# Substitutions in a minibinder against a haloacid dehalogenase-like hydrolase

A phenylalanine, the second of an adjacent pair, lies near the end of the first strand of a haloacid dehalogenase-like hydrolase from Bacillota. That largely hydrophobic strand, the charged N-terminal segment before it and a nearby helix formed the site for a 94-residue minibinder. Nothing was tested at the bench: all structures and effects on binding were computed.

Target sequence: MKDIKIIFFDIDGTLIAMDQDTISEKTLEALKRLQEKGVKLCLATGRGPMLVPHFEGVEFDAFLTYNGSYCYDHSGTLYSNCIPLKDIERIIKNADKMGKPVALATKDRMAANGKDQDLIDYYAFGNAEVDVAEDFEDIKKKKFIKC

Starting binder sequence: MKEYYLEKFDSEEEGRKAAKKFFDSLSPDGVEPLNIPEEGDEVGLGRIYEGYLITFNPKKKRIKVIALDDEDTEEEFQKILKELRKKFKEALNQ

A model of the two together, with the target as the first chain:
């Protein structure tokens, strides 16, 4: 084990079983022992930062969220891959022509300008309800946006 | 800390394929860790199963079972090894 320096863990289907909402005691204990042995623990998840759970007694060293598009540690942002504002505006304009709402993901929020069944299904996959934002115009100007 | 080599392969490609098939066959409570080896080394595969870390090292082309609890008895470790050998053979025979 001395050649193992860092381990990246997914959350859903890995640390938390797909039919559960908590980590098992055996898995939590294994994480604690890895940490005690000096192994760096990192989360690599499709979830946004606001949906990353806390695991009691385990301090993750880094967080690769939105499937690697937004990465941070306890000292701040390490990496972000943002969609430029004019591309965001084009996406919204084209969706509006088709009568379709758009959801924008920031580091703190997944906010929409309306809802339809496709968007409801997408949020439900992440165990969330569609967040129709009254401040959507302010949100689309934020530094980190994923659609 | 107790370690045991479960299997060794002649090629990285066959080892990686077999290790992935084996790890995918384990409990849903397992993890799928990625090792970032020291400078210039390849990324391995792994899974936590029943509190044990199970790894595939692509450079050494080996699967290891690692006891994370130093207080595990030799008897407990041999019991989990026997179970894992059986599961490995079953996974490859599917």
């Amino acid at each position: 084990m001395k050649d193992i320096k860092i381990i990246f863990f997914d959350i859903d289907g890995t640390l938390i079983a797909m039919d559960q909402d908590t980590i098992s005691e055996k898995t939590l204990e294994a994480l604690k022992r890895l940490q005690e042995k000096g192994v760096k623990l990192c989360l690599a998840t499709g979830r946004g930062p606001m949906l990353v759970p806390h695991f009691e007694g385990v301090e993750f060293d880094a967080f690769l969220t939105y499937n690697g598009s937004y990465c941070y540690d306890h000292s701040g942002t390490l990496y972000s891959n943002c969609i430029p504002l004019k591309d965001i505006e084009r996406i919204i304009k084209n969706a509006d022509k088709m009568g379709k709402p758009v959801a924008l993901a920031t580091k703190d929020r997944m906010a929409a300008n309306g809802k339809d069944q496709d968007l409801i299904d997408y949020y439900a996959f992440g165990n969330a309800e569609v967040d129709v934002a009254e401040d959507f115009e302010d949100i689309k100007k934020k530094k980190f946006i994923k659609c | 800390m107790k370690e045991y080599y479960l299997e060794k392969f002649d090629s990285e490609e066959e080892g990686r394929k077999a290790a992935k098939k084996f790890f995918d066959s384990l409990s849903p409570d397992g993890v799928e860790p990625l090792n970032i080896p020291e400078e210039g080394d390849e990324v391995g595969l792994g899974r936590i199963y029943e509190g044990y870390l199970i790894t595939f090292n692509p450079k050494k082309k080996r699967i290891k079972v690692i006891a994370l609890d130093d207080e595990d008895t030799e008897e407990e470790f041999q019991k989990i090894l026997k179970e894992l050998r059986k599961k490995f053979k079953e996974a490859l025979n599917q």

Initially, binder V31 and I48 lay against that phenylalanine, target F9, while binder L68 rested on A30, R33 and L34 of the target helix. Each step altered the running best and was compared with it.

## Step 1: K64F

With K64F in place, the binder was predicted to underperform the starting design. The lysine, on the binder's fifth strand, had only grazed target M1 and D3, and the variant could not be placed on the target with confidence. An aromatic ring may be a poor substitute for a flexible, positive side chain near an aspartate.

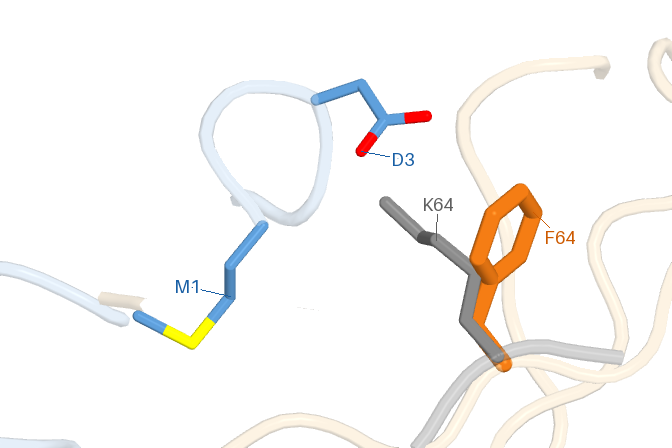
K64F overlaid on the earlier pose near target M1 and D3, with the old side chain gray, the new one orange and target residues blue. Only one of the repeated predictions is pictured each time, with dashes for its possible hydrogen bonds; some don't hold up in repeat predictions, and the text doesn't count them.

## Step 2: P37L

Relative to the starting design, P37L probably bound better, according to the prediction, and it became the running best. Proline, in the binder's second strand, had scarcely reached target D3. Leucine formed backbone hydrogen bonds with target K5 and I6 and lay against I6, while binder E39 gained a backbone bond to D3. Proline has no amide hydrogen to donate, so its removal plausibly let the two chains pair as strands.

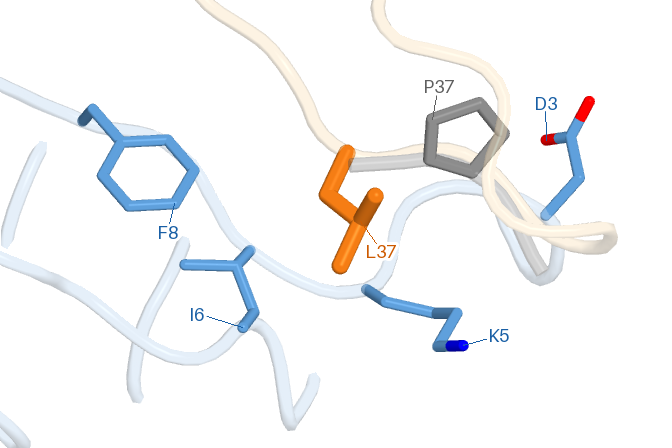
P37L with target D3, K5, I6 and F8.

## Step 3: L34I

The computed effect of L34I was a probable impairment. At this second-strand position, both isomers touched target I7 and F9. Elsewhere, the salt bridges from binder D41 to target K5 and from binder K64 to target D3 disappeared, and binder E39 approached the like charge of D3. These electrostatic changes may account for the decline.

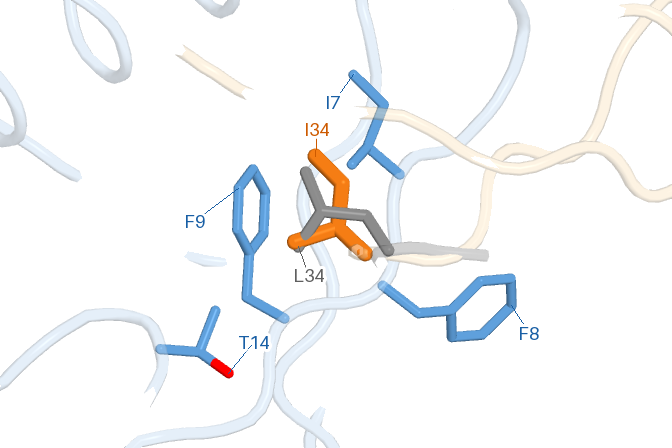
L34I with target I7, F8, F9 and T14.

## Step 4: L53A

For binding to the target, L53A was predicted to be harmful. Leucine, on the binder's fourth strand, had rested against target I7. Alanine made only marginal contact with target L34, and the binder adopted a different pose, suggesting that hydrophobic bulk here helped to seat it.

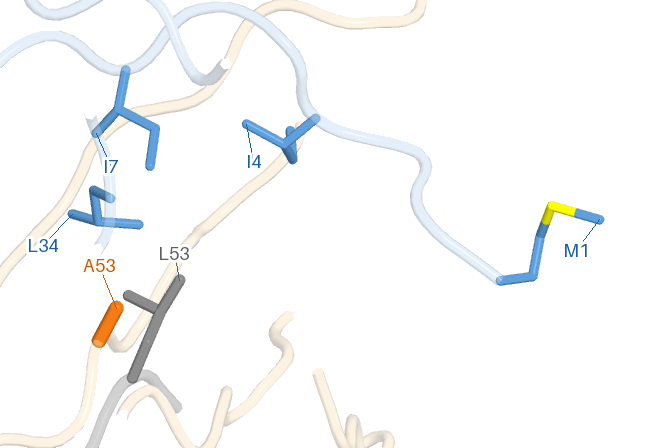
L53A with target M1, I4, I7 and L34.

## Step 5: L37E

With L37E in place, the modelled binder fell short of the running best. Glutamate preserved the backbone bonds to target K5 and I6, still touched I6, and added a salt bridge to K5. Binder K64, however, lost its bridge to target D3, so one charge pair may simply have been exchanged for another.

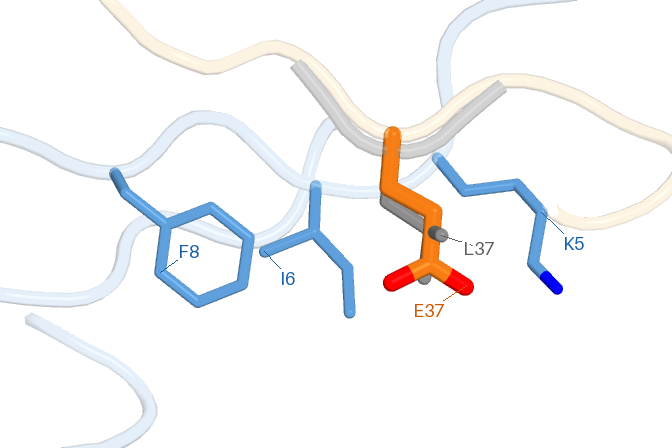
L37E with target K5, I6 and F8.

## Step 6: E39N and D70H

Together, E39N and D70H were predicted to bind less well than the running best. At the end of the binder's second strand, asparagine gave up the backbone bond to target D3 and only brushed D3 and K5. In a binder loop, histidine replaced the salt bridge to target K37 with a hydrogen bond. The bridge from binder D41 to target K5 was also lost. Either substitution could have been responsible.

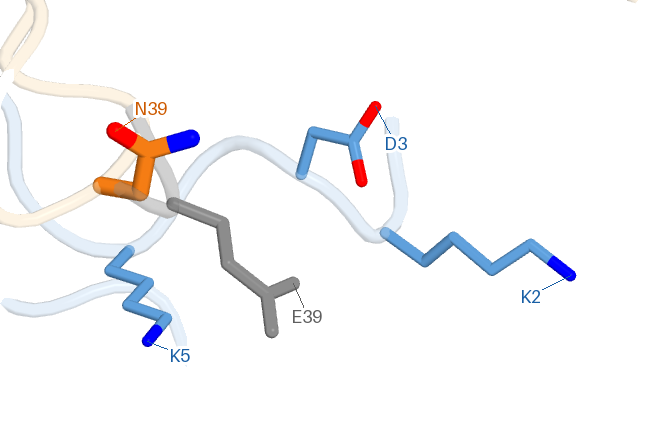
E39N with target K2, D3 and K5.

## Step 7: N35A

The prediction for N35A was a probable improvement, and it was carried forward. Alanine, like asparagine, made a backbone bond from the second strand to target F8 and touched that residue. The differences lay nearby: binder V31 moved from target G13 to F9 and T27, and binder P33 met target I7 as binder L34 left it. The smaller side chain may have allowed this stretch to settle more favorably.

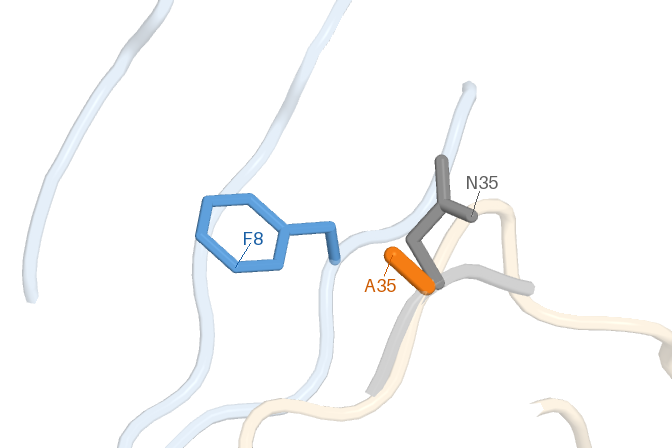
N35A with target F8.

## Step 8: E39L

In the prediction, E39L was severely harmful to binding. Glutamate had lain against target D3 and bonded to its backbone, whereas the leucine variant yielded no reliable placement. A hydrophobic residue may be ill suited to this charged end of the site, although no contacts were available to confirm it.

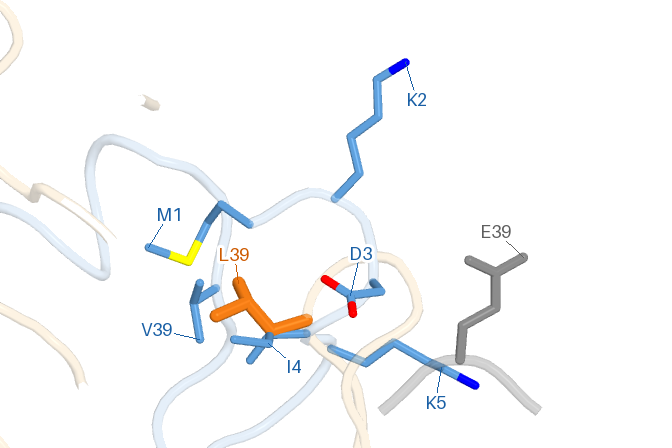
E39L overlaid on the earlier pose near target M1, K2, D3, I4, K5 and V39.

## Step 9: D69L

With D69L in place, the binder was expected to underperform the running best. The loop aspartate had lain against target R33, but leucine barely reached E29 and R33, and binder I48 lost contact with target A30. An acidic group probably complements the arginine better than a hydrocarbon does.

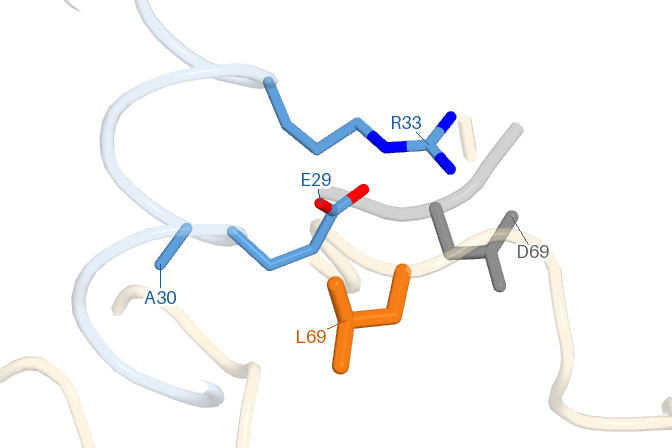
D69L with target E29, A30 and R33.

## Step 10: E39Q and L68T

Compared with the running best, E39Q with L68T probably bound worse in the model. Glutamine kept the backbone bond to target D3, and threonine still met A30, R33 and L34 of the target helix. Binder D29 gained hydrogen bonds to target S24 and T27, but binder V31, L34 and I48 lost contact with target T27, F9 and A30, respectively. Poorer hydrophobic packing may explain the result, which could not be assigned to either substitution alone.

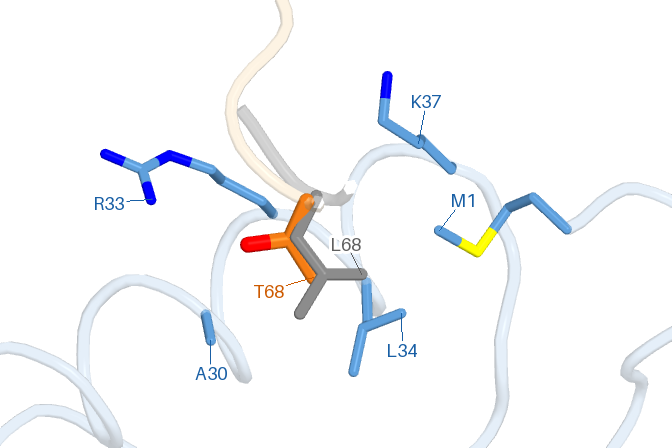
L68T with target M1, A30, R33, L34 and K37.

## Step 11: L37E

Tried on the design that now carried N35A, L37E was computed to be a probable wash, and leucine stayed. Glutamate again kept the backbone bonds to target K5 and I6 and bridged to K5, but this time lost its packing against I6. In neither background did the added salt bridge yield a predicted gain.

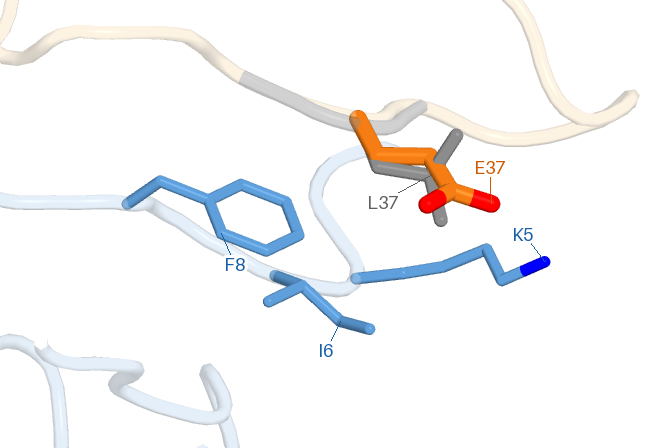
L37E with target K5, I6 and F8.

## Step 12: D69E

For predicted binding, D69E was essentially inconsequential, and it was not retained. Both acids lay against target R33. Taken with D69L, this suggests that charge mattered more than side-chain length at this loop position.

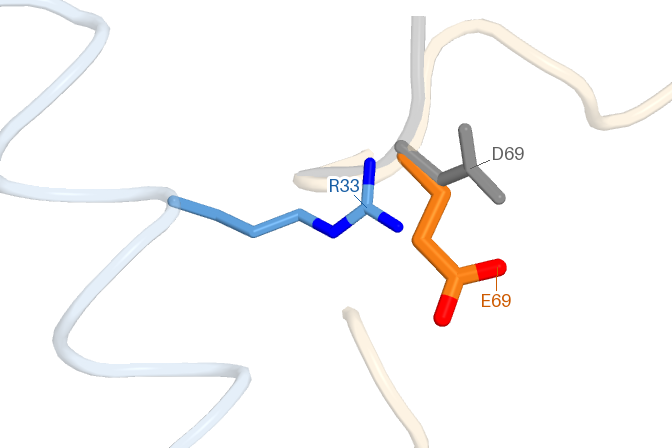
D69E with target R33.

## Step 13: P33F

With P33F in place, the binder was predicted to trail the running best. Phenylalanine, in the loop preceding the second strand, touched target I7 and F9 as proline had. Binder I36 gained backbone bonds to target K5 and I6, but binder L34 lost its packing against F8, F9 and D10. The larger ring may have displaced its neighbor.

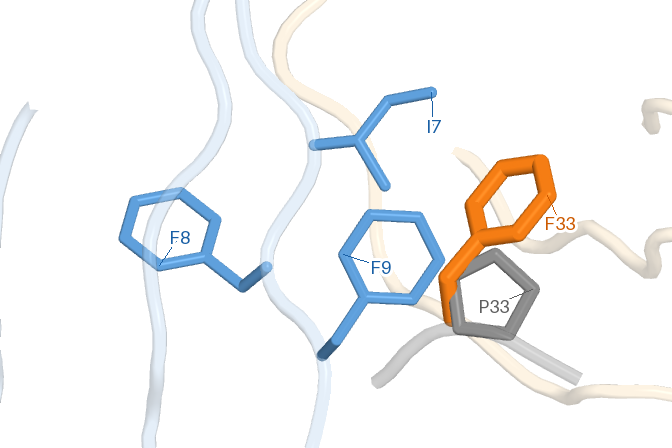
P33F with target I7, F8 and F9.

## Step 14: L34I

On the current running best, L34I was predicted to bind better, and it was adopted. Both isomers made a backbone bond to target F8 and touched F8, F9, D10 and A44, while binder A35 ceased to pack against F8. The contacts do not explain the gain. Position 34 had different partners than in step 3, before N35A, and the strand preference of a β-branched residue may have helped only in this arrangement.

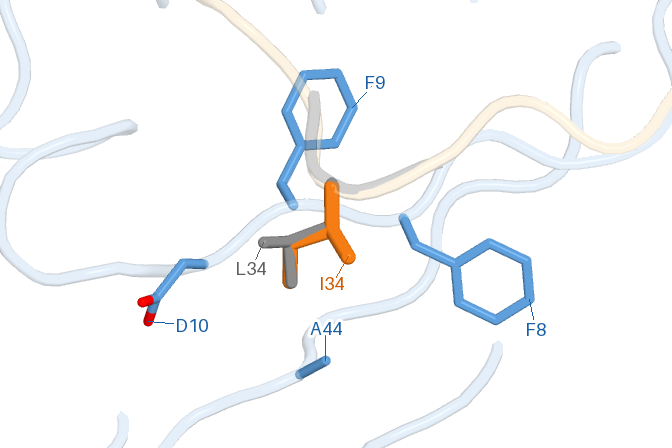
L34I with target F8, F9, D10 and A44.

## Step 15: E38M and E50R

The model made E38M with E50R a probable improvement, and both were carried forward. On the second strand, glutamate 38 had touched target I4 while lying near the like charge of D3; methionine only skimmed D3, I4 and K5. In a loop, arginine 50 gave up the glutamate's salt bridge to target K26 and found no consistent partner. Binder D41 regained its bridge to target K5 and binder N57 bonded to target D3, although binder K60 lost a bridge to D3. Relief of charge repulsion is plausible, but neither substitution was tried alone.

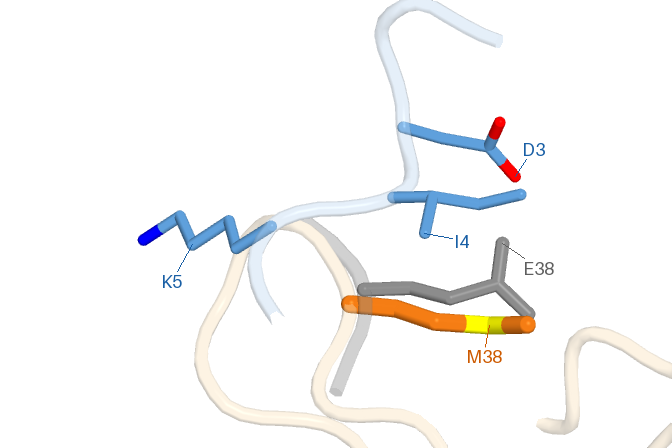
E38M with target D3, I4 and K5.

## Step 16: A35V and G40N

The combination of A35V and G40N was predicted to be very harmful. Valine kept the backbone bond to target F8 and added packing against it. Binder V31, however, retreated from target F9 and T27 to G13, and binder P33 left target I7, undoing changes seen with N35A. Asparagine 40, in a loop, lost glycine's slight contact with target K5. Crowding at position 35 or the loss of a flexible glycine could each have contributed.

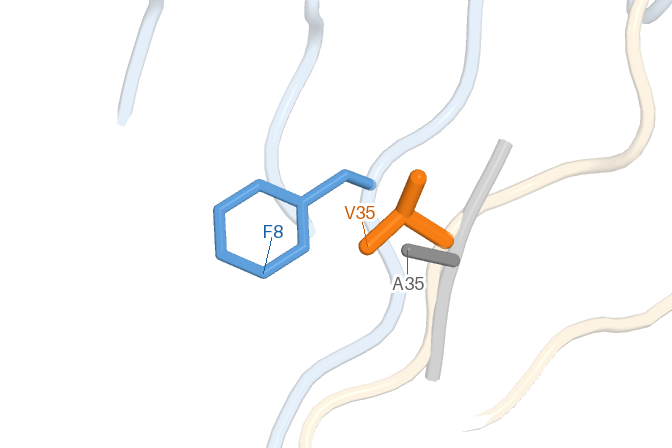
A35V with target F8.

## Step 17: A35P

With A35P in place, the modelled binder fell far behind the running best. Proline retained a backbone bond to target F8 and lay against it, but binder V31 again shifted to target G13, losing F9, T14 and T27. V31 thus sat at G13 with asparagine, valine or proline at position 35, suggesting that alanine best accommodated the adjoining loop.

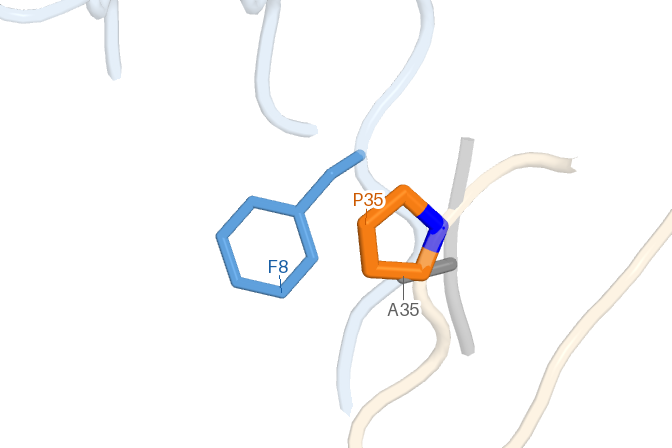
A35P with target F8.

## The final design

The best design overall came from step 15 and carried L34I, N35A, P37L, E38M and E50R. It was predicted to bind far better than the starting design, with a confidently modelled interface.

Final binder sequence: MKEYYLEKFDSEEEGRKAAKKFFDSLSPDGVEPIAILMEGDEVGLGRIYRGYLITFNPKKKRIKVIALDDEDTEEEFQKILKELRKKFKEALNQ

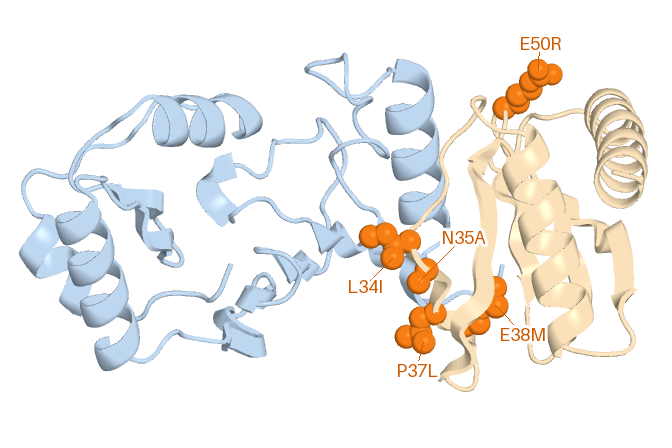
The final complex, with the target pale blue, the binder pale orange and side chains that differ from the start as orange spheres.

## What the target wants from a binder

The predictions favor a binder strand that pairs with the target's N-terminal segment, with backbone bonds from binder positions 34 and 35 to F8, from 37 to K5 and I6, and from 39 to D3. They favor alanine at 35, isoleucine at 34 once that alanine is present, leucine at 37 and glutamate at 39. Around this strand, the preferred designs kept binder V31, P33 and I48 against target F9, a bulky hydrophobic residue at 53, and binder L68 on the target helix.

At the margins, the predictions favor complementary charges: binder K64 beside target D3, and acids at binder positions 41, 69 and 70 near target K5, R33 and K37. A neutral residue at 38 may help, though it was seen only together with E50R. The choices to avoid are proline at binder positions 35 or 37, phenylalanine at 33 or 64, alanine at 53, and leucine at 39 or 69.